Researcher: This site on the DSBA-like thioredoxin domain from Dorea combines a beta strand, with polar backbone groups and hydrophobic side chains, and a nearby helix and loop. How can a nanobody satisfy both kinds of chemistry?

Target: MQIRIKFFMDYVCEWCYLGYGILKDLRKAYDFDLELYPIEIHPDIPENGMPMIWHVHNKKKWTDQLNQLGEPYGIHFINKETFSNTKNALILGQYAKTTGKMSDYTDCLWDSYMVKGMNISDKTAIYSIGHNAGFSDEQMNTAFEDPIYYAALERNQQYQHSFGTDQVPAFVINEKYIMIGAQSKDTWEQLFQKIKEEQS

Starting nanobody: QVQLVETGGGLVQAGGSLRLSCATSGFTVKDKYLGWYRQAPGKERELVASINSYGSLKYADSVKGRFTISRDNAKNTISLEMNSLKPDDTAVYYCNIREDSPVFEDNWGQGTQVTVSS

Folding the sequences together gives this model.
Amino acid sequence: MQIRIKFFMDYVCEWCYLGYGILKDLRKAYDFDLELYPIEIHPDIPENGMPMIWHVHNKKKWTDQLNQLGEPYGIHFINKETFSNTKNALILGQYAKTTGKMSDYTDCLWDSYMVKGMNISDKTAIYSIGHNAGFSDEQMNTAFEDPIYYAALERNQQYQHSFGTDQVPAFVINEKYIMIGAQSKDTWEQLFQKIKEEQS
Amino acid sequence: QVQLVETGGGLVQAGGSLRLSCATSGFTVKDKYLGWYRQAPGKERELVASINSYGSLKYADSVKGRFTISRDNAKNTISLEMNSLKPDDTAVYYCNIREDSPVFEDNWGQGTQVTVSS
Repeated sequence: MQIRIKFFMDYVCEWCYLGYGILKDLRKAYDFDLELYPIEIHPDIPENGMPMIWHVHNKKKWTDQLNQLGEPYGIHFINKETFSNTKNALILGQYAKTTGKMSDYTDCLWDSYMVKGMNISDKTAIYSIGHNAGFSDEQMNTAFEDPIYYAALERNQQYQHSFGTDQVPAFVINEKYIMIGAQSKDTWEQLFQKIKEEQS
Repeated sequence: QVQLVETGGGLVQAGGSLRLSCATSGFTVKDKYLGWYRQAPGKERELVASINSYGSLKYADSVKGRFTISRDNAKNTISLEMNSLKPDDTAVYYCNIREDSPVFEDNWGQGTQVTVSS
């Protein structure tokens, strides 16, 4: 039985990072393909980011709740100071997708932002993350200069909307089931069991 | 198994009207998310009109004032009344039903062709 998951996400999104971690834990027991679709859900964030407190009134409570949910999966969130603009992160993510390094890049990017609190609005930060994911300066320069990766973000948004949702995280499973939000491991397991029974 | 069957498509001249209907089985229309989408060649499906689980209506800007979505709980059908049709409305039209739930099966019909000639 093959399970294919399309994961619509933004790098700014803590719930996307949590959902990603739950899927990584599920991979210990289930075999599935995971394809990430970068979405810019907050295009109005200033180019250099903005204070996290302008996004979330009680940062400590917010972070504590995320860490409580993430703890069973080994996921940790720093109490971040910056709500970053993710345009550059998403463009490089779209490039990474074409190279087979999407997983490595996404791991580096989310570790830098969610765990270490780096302002990923900063293009210098993005280049450092890209180096850690195995990209050269020339590769990254090409990615930011080629309009095809910007067009791909627009197409990703249109594609997501074709499934009737504009939220992240959102998951399309086997072109048949849709999951909105970072649902529990138990919810995922119930869906996988349902798919297995349908294919028997 | 949920089944959706769209009817009412066809060829019509610009300025004309059509009424699309969607018959459903295996799934009731009451208190569900209901939608009409359309897909032109080479494009992704796009929302045309929807009714949320509370009965609130939403329309794409391109069809506001010209199209009306409705449901009939007794007949278990969804309808789209299309007036003042334009060539740009040419597409395959699909109805869609889903649970008001964070996890759901995404149910689509086979579609009905609408062609608007100038």

Modeller: All structures and outcomes here are computed predictions and may not reflect real binding. Numbering runs sequentially along each chain, without an antibody scheme. Initially, the binder's CDR3 loop, from Pro102 to Asp106, lies along the target strand from Lys176 to Ile180. Binder Arg98 reaches the backbone of target Phe163 and Gly164, while framework Tyr37 touches target Gly164 and framework Glu44 meets target Gln158 and Tyr159.

Researcher: True or false: the R98I/F104W mutant would outperform the starting design.

Modeller: False, it is predicted to do far worse. Originally, Arg98 hydrogen-bonds to the target backbone, and Phe104 rests against target Ile178 while pairing with its backbone. Isoleucine has no side-chain donor and tryptophan needs more room, but the mutant has no reliable placement, and either substitution could be responsible.

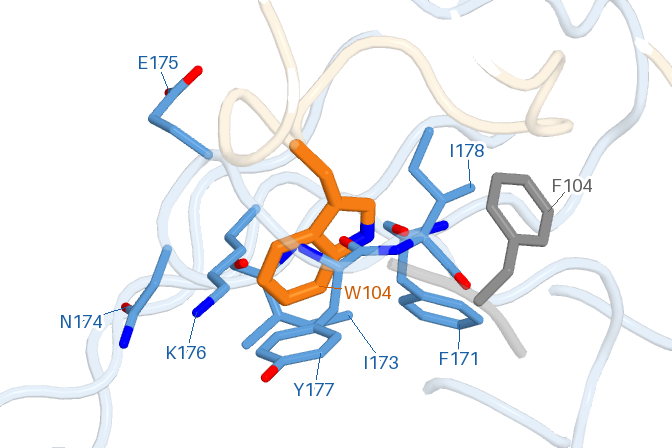
F104W overlaid on the earlier pose near target Lys176, Tyr177 and Ile178, with the old side chain gray, the new one orange and target residues blue. In every panel, a dashed line is a polar contact in that particular model; the discussion ignores those that don't recur across predictions.

Researcher: If E105L were adopted, would it be worth keeping?

Modeller: No, predicted binding declines sharply. Binder Glu105 lies against target Lys176 and Tyr177 and forms a salt bridge with the lysine. Leucine offers hydrophobic surface but no charge, and the pose becomes uncertain, suggesting that the charge pair helps anchor CDR3.

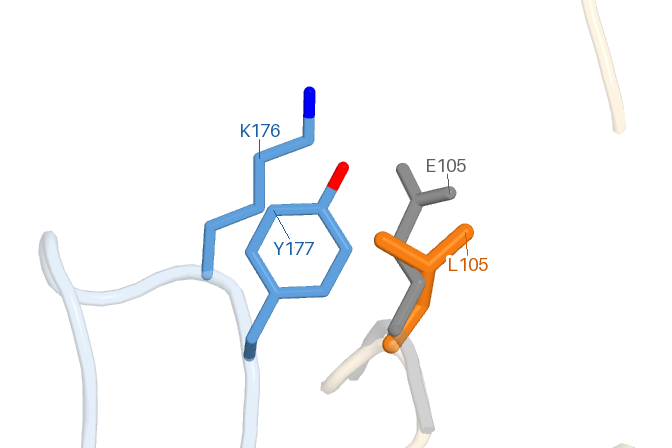
E105L beside target Lys176 and Tyr177.

Researcher: True or false: F104L would boost affinity.

Modeller: False, expected affinity falls a long way. Leucine keeps the hydrophobicity and backbone groups of Phe104, yet no dependable complex emerges. A flat ring may cover target Ile178 in a way that a branched chain cannot.

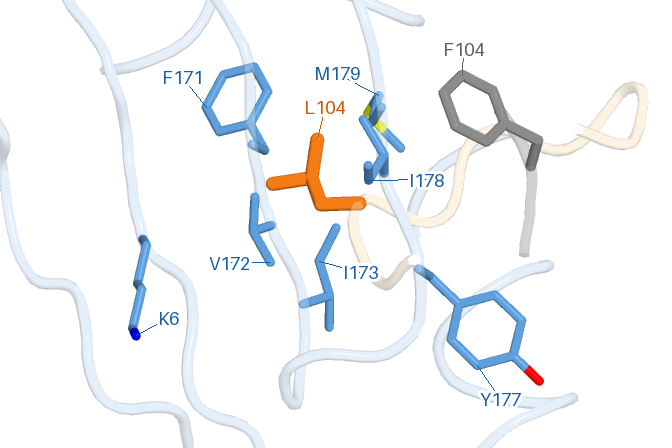
F104L superimposed on the earlier pose near target Tyr177, Ile178 and Met179.

Researcher: Would the R98Q mutant beat the starting design?

Modeller: No, it is modelled as much weaker, with no clear docking position. Glutamine can donate hydrogen bonds, but it is shorter than arginine and neutral. Reaching the backbone of target Phe163 and Gly164 may require arginine's length or charge in this design.

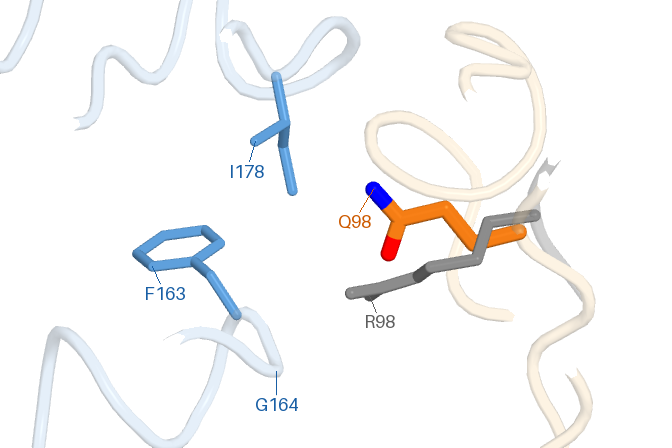
R98Q overlaid on the earlier pose near target Phe163, Gly164 and Ile178.

Researcher: Is P102I/V103I worth adopting?

Modeller: No, predicted binding drops steeply. Binder Pro102 makes a backbone hydrogen bond with target Ile180 and touches Gln183, while binder Val103 sits against target Met179. The mutant's position is unresolved. Losing proline's rigidity could loosen the loop, or the extra bulk at 103 could crowd it.

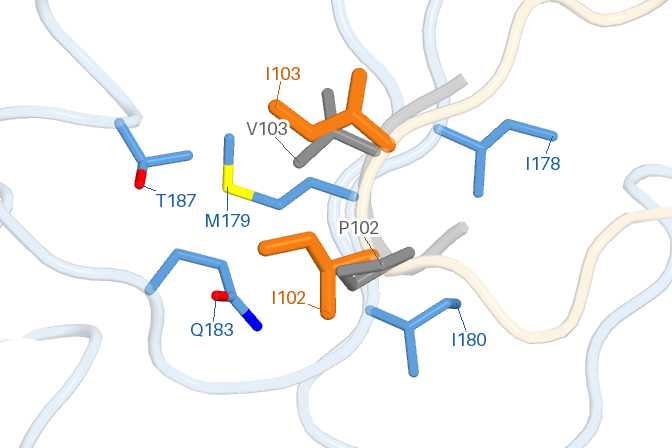
P102I/V103I near target Met179, Ile180 and Gln183.

Researcher: True or false: F104E/D106V would raise affinity.

Modeller: False, computed affinity goes down greatly, and no trustworthy pose remains. Binder Asp106 pairs with the backbone of target Lys176 and, like Phe104, leans on target Ile178. Glutamate would put a charge beside that hydrophobic residue, while valine removes a polar group. Their effects cannot be separated.

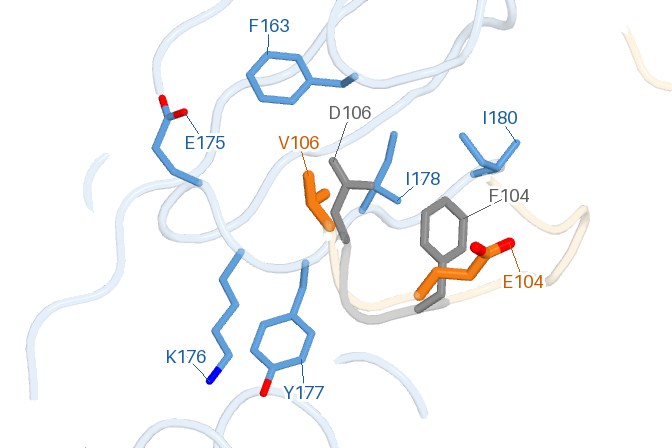
F104E/D106V near target Phe163, Lys176 and Ile178.

Researcher: Would P102D/F104L outperform the starting design?

Modeller: No, it is predicted to fall far behind, without a settled pose. Aspartate replaces the rigid proline beside target Ile180, and leucine removes the ring on target Ile178. F104L already does badly alone, so this shows only that aspartate does not rescue it.

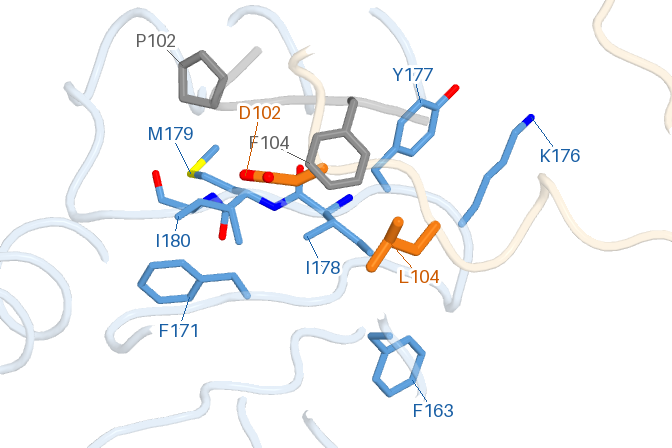
P102D/F104L placed on the earlier pose near target Ile178, Met179 and Ile180.

Researcher: If F104M/D106E were adopted, would binding benefit?

Modeller: No, expected binding declines severely. Methionine replaces the ring with a flexible chain, and glutamate moves the acid farther from the backbone. Both original residues contact target Ile178, so either change might disturb that fit, though the mutant's placement is too doubtful to tell.

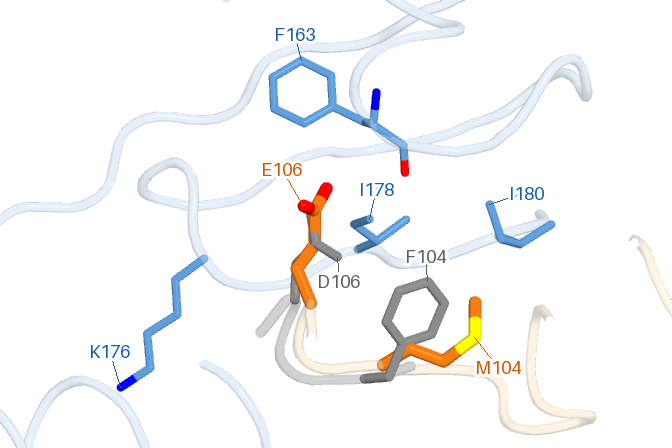
F104M/D106E near target Phe163, Lys176 and Ile178.

Researcher: True or false: F104V would strengthen binding.

Modeller: False, predicted affinity is far lower, with no convincing complex. Valine generally suits beta strands but offers target Ile178 much less surface than phenylalanine. Together with the leucine result, this suggests that hydrophobicity alone is insufficient at 104.

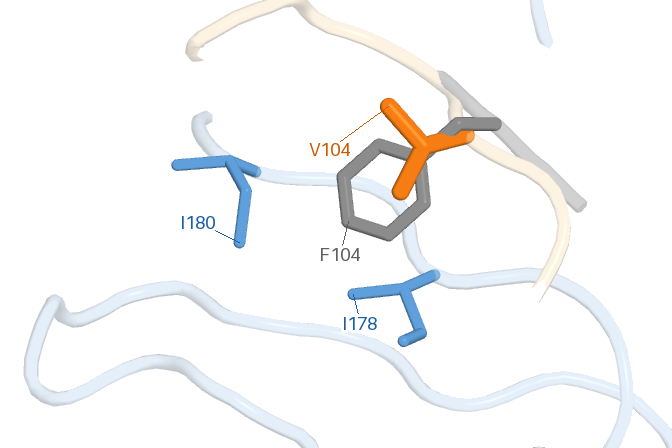
F104V beside target Ile178 and Ile180.

Researcher: Would the R98L/P102E mutant outdo the starting design?

Modeller: No, it is modelled as far poorer and cannot be placed reliably. Leucine cannot reproduce Arg98's hydrogen bonds to target Phe163 and Gly164. Glutamate brings flexibility and charge to where Pro102 meets target Ile180. Either could explain the loss.

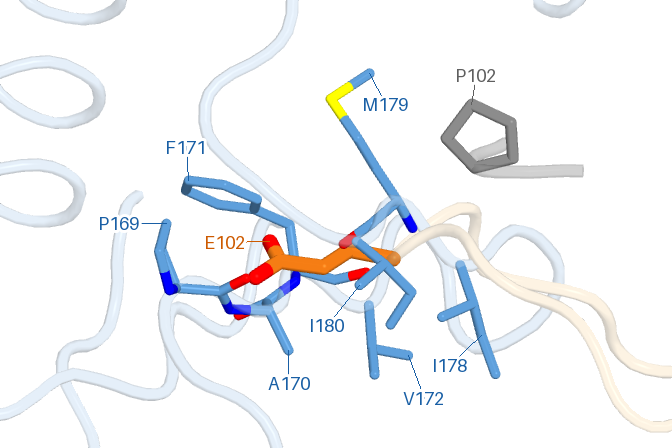
R98L/P102E, with P102E shown on the earlier pose near target Ile178, Met179 and Ile180.

Researcher: Would P102W be worth keeping?

Modeller: No, computed binding weakens greatly, and the pose is indeterminate. Tryptophan retains the carbonyl available for pairing with target Ile180, but it is bulky and restricts the backbone less. Proline's compact, rigid shape may be what fits beside target Gln183.

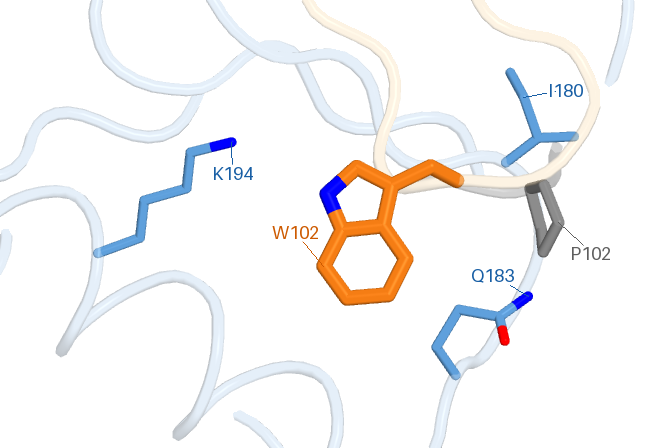
P102W overlaid on the earlier pose near target Ile180, Gln183 and Lys194.

Researcher: True or false: R98N/D106E would boost affinity.

Modeller: False, expected affinity drops heavily, leaving no credible pose. Asparagine may be too short to reach target Phe163 and Gly164 from 98, while glutamate lengthens the side chain beside target Ile178. The result fits that of R98Q but does not isolate either substitution.

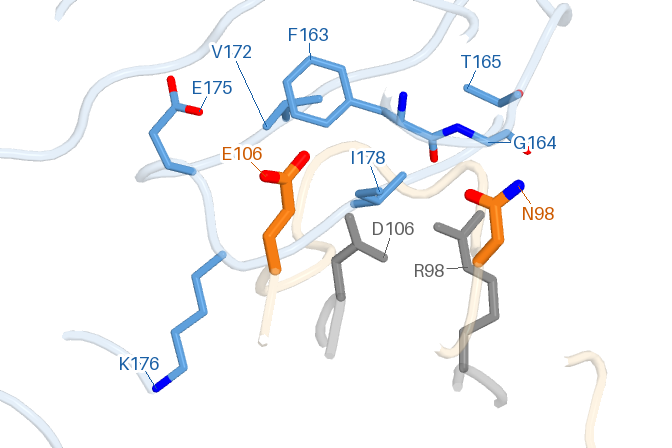
R98N/D106E superimposed on the earlier pose near target Phe163, Gly164, Lys176 and Ile178.

Researcher: True or false: S101T/D106N would outperform the starting design.

Modeller: True, it is predicted to do better and becomes the best design so far. Binder 101 makes no lasting target contact as serine or threonine. Asn106 gives up aspartate's contacts with target Lys176 and Ile178 and hydrogen-bonds to the backbone of target Phe163, a bond that Arg98 loses. Unlike a carboxylate, an amide can donate to a backbone carbonyl. That may explain the gain, although threonine could contribute through loop shape.

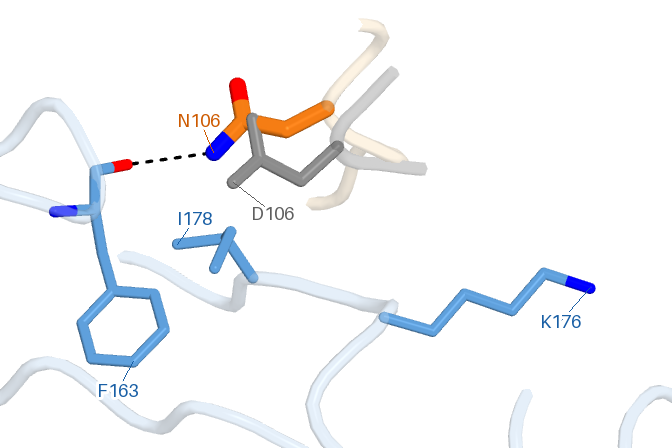
D106N near target Phe163, Lys176 and Ile178.

Researcher: If E105G/N106P were added to that design, would it be worth keeping?

Modeller: No, predicted binding declines drastically, with no well-defined complex. Glycine removes the salt bridge to target Lys176. Proline removes the amide that reaches target Phe163 and lacks a backbone NH for strand pairing. Either loss could unseat CDR3, and the S101T/D106N design stays.

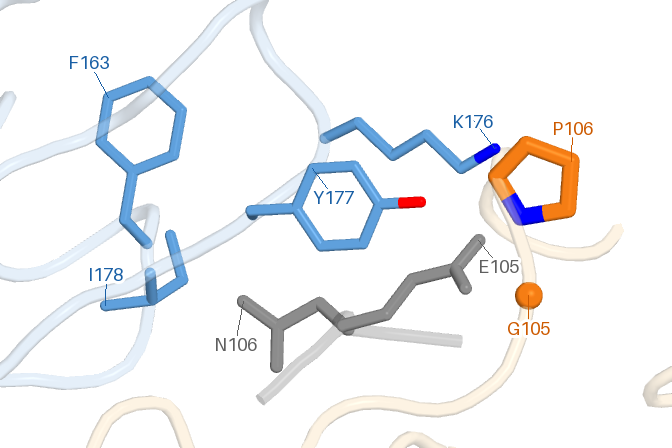
E105G/N106P laid over the earlier pose near target Phe163, Lys176, Tyr177 and Ile178.

Researcher: True or false: adding K30S/F104Y would increase affinity.

Modeller: True, modelled affinity goes up, making this the best design so far. Binder 30, in CDR1, has no persistent target contact before or after. Tyr104 preserves phenylalanine's backbone bond and packing with target Ile178, and binder Asn106 now touches Ile178 too. Keeping the ring may preserve the fit, but no hydrogen bond appears for the hydroxyl, and neither substitution can take sole credit.

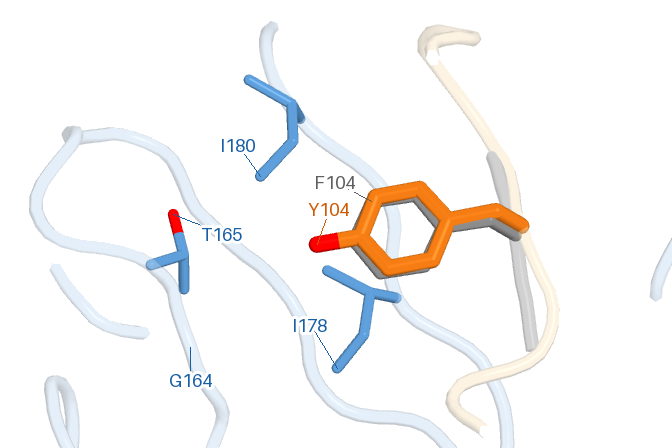
F104Y near target Gly164, Thr165, Ile178 and Ile180.

Researcher: Would adding L34G outperform the best design so far?

Modeller: Yes, it is predicted to bind better and is retained. Neither leucine nor glycine at this CDR1 position consistently touches the target, so the contacts do not explain the gain. Removing the side chain might alter how the binder's loops settle.

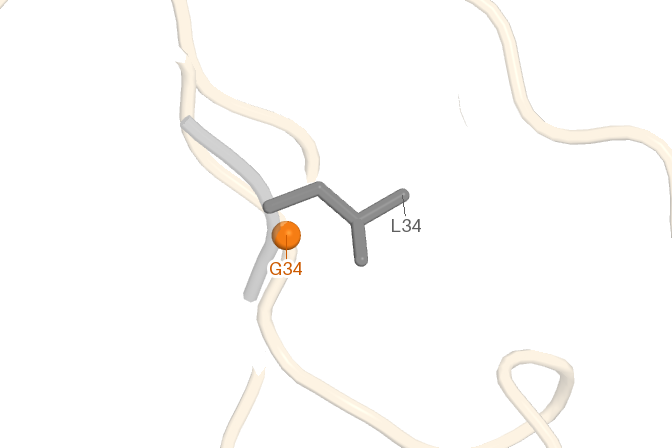
L34G, with no target residue close enough to be drawn.

Researcher: Which design comes out best overall?

Modeller: The one carrying K30S/L34G/S101T/F104Y/D106N, which is predicted to bind far better than the start, with a confidently modelled interface.

Final nanobody: QVQLVETGGGLVQAGGSLRLSCATSGFTVSDKYGGWYRQAPGKERELVASINSYGSLKYADSVKGRFTISRDNAKNTISLEMNSLKPDDTAVYYCNIREDTPVYENNWGQGTQVTVSS

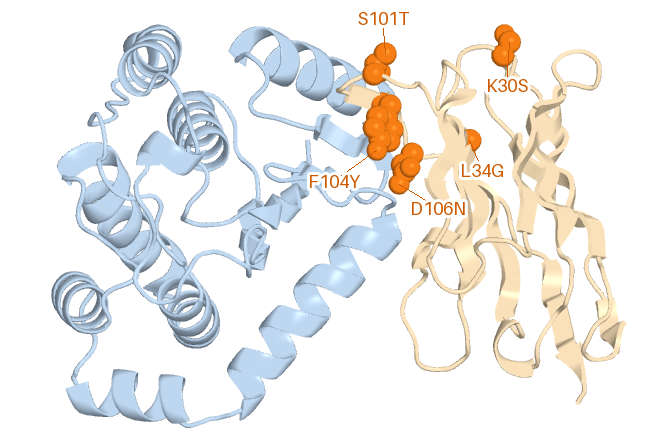
The final complex, with the target pale blue, the binder pale orange and side chains that differ from the start as orange spheres.

Researcher: What does this target want from a binder?

Modeller: The predictions favor a CDR3 that pairs with the target strand, backbone to backbone: binder 102 with Ile180, 104 with Ile178 and 106 with Lys176. The preferred side chains are rigid proline at 102, a tyrosine or phenylalanine ring at 104 against target Ile178, and glutamate at 105 for target Lys176. Val103 supplies a small hydrophobic group against target Met179 and Gln183. At 106, the best design has a short amide that reaches the backbone of target Phe163.

Around that core, binder Tyr37, Glu44, Arg45 and Trp108 meet target Gly164, Gln158 and Tyr159, Ser162, and Phe163, respectively, while binder Lys58 forms a salt bridge with target Asp166. These positions are untested by substitution.

The predictions argue against aliphatic residues at 104, losing the acid at 105 and placing a bulky residue at 102. They also favor keeping Arg98, although that evidence comes only from the starting design, since it has no steady target contact in the final one.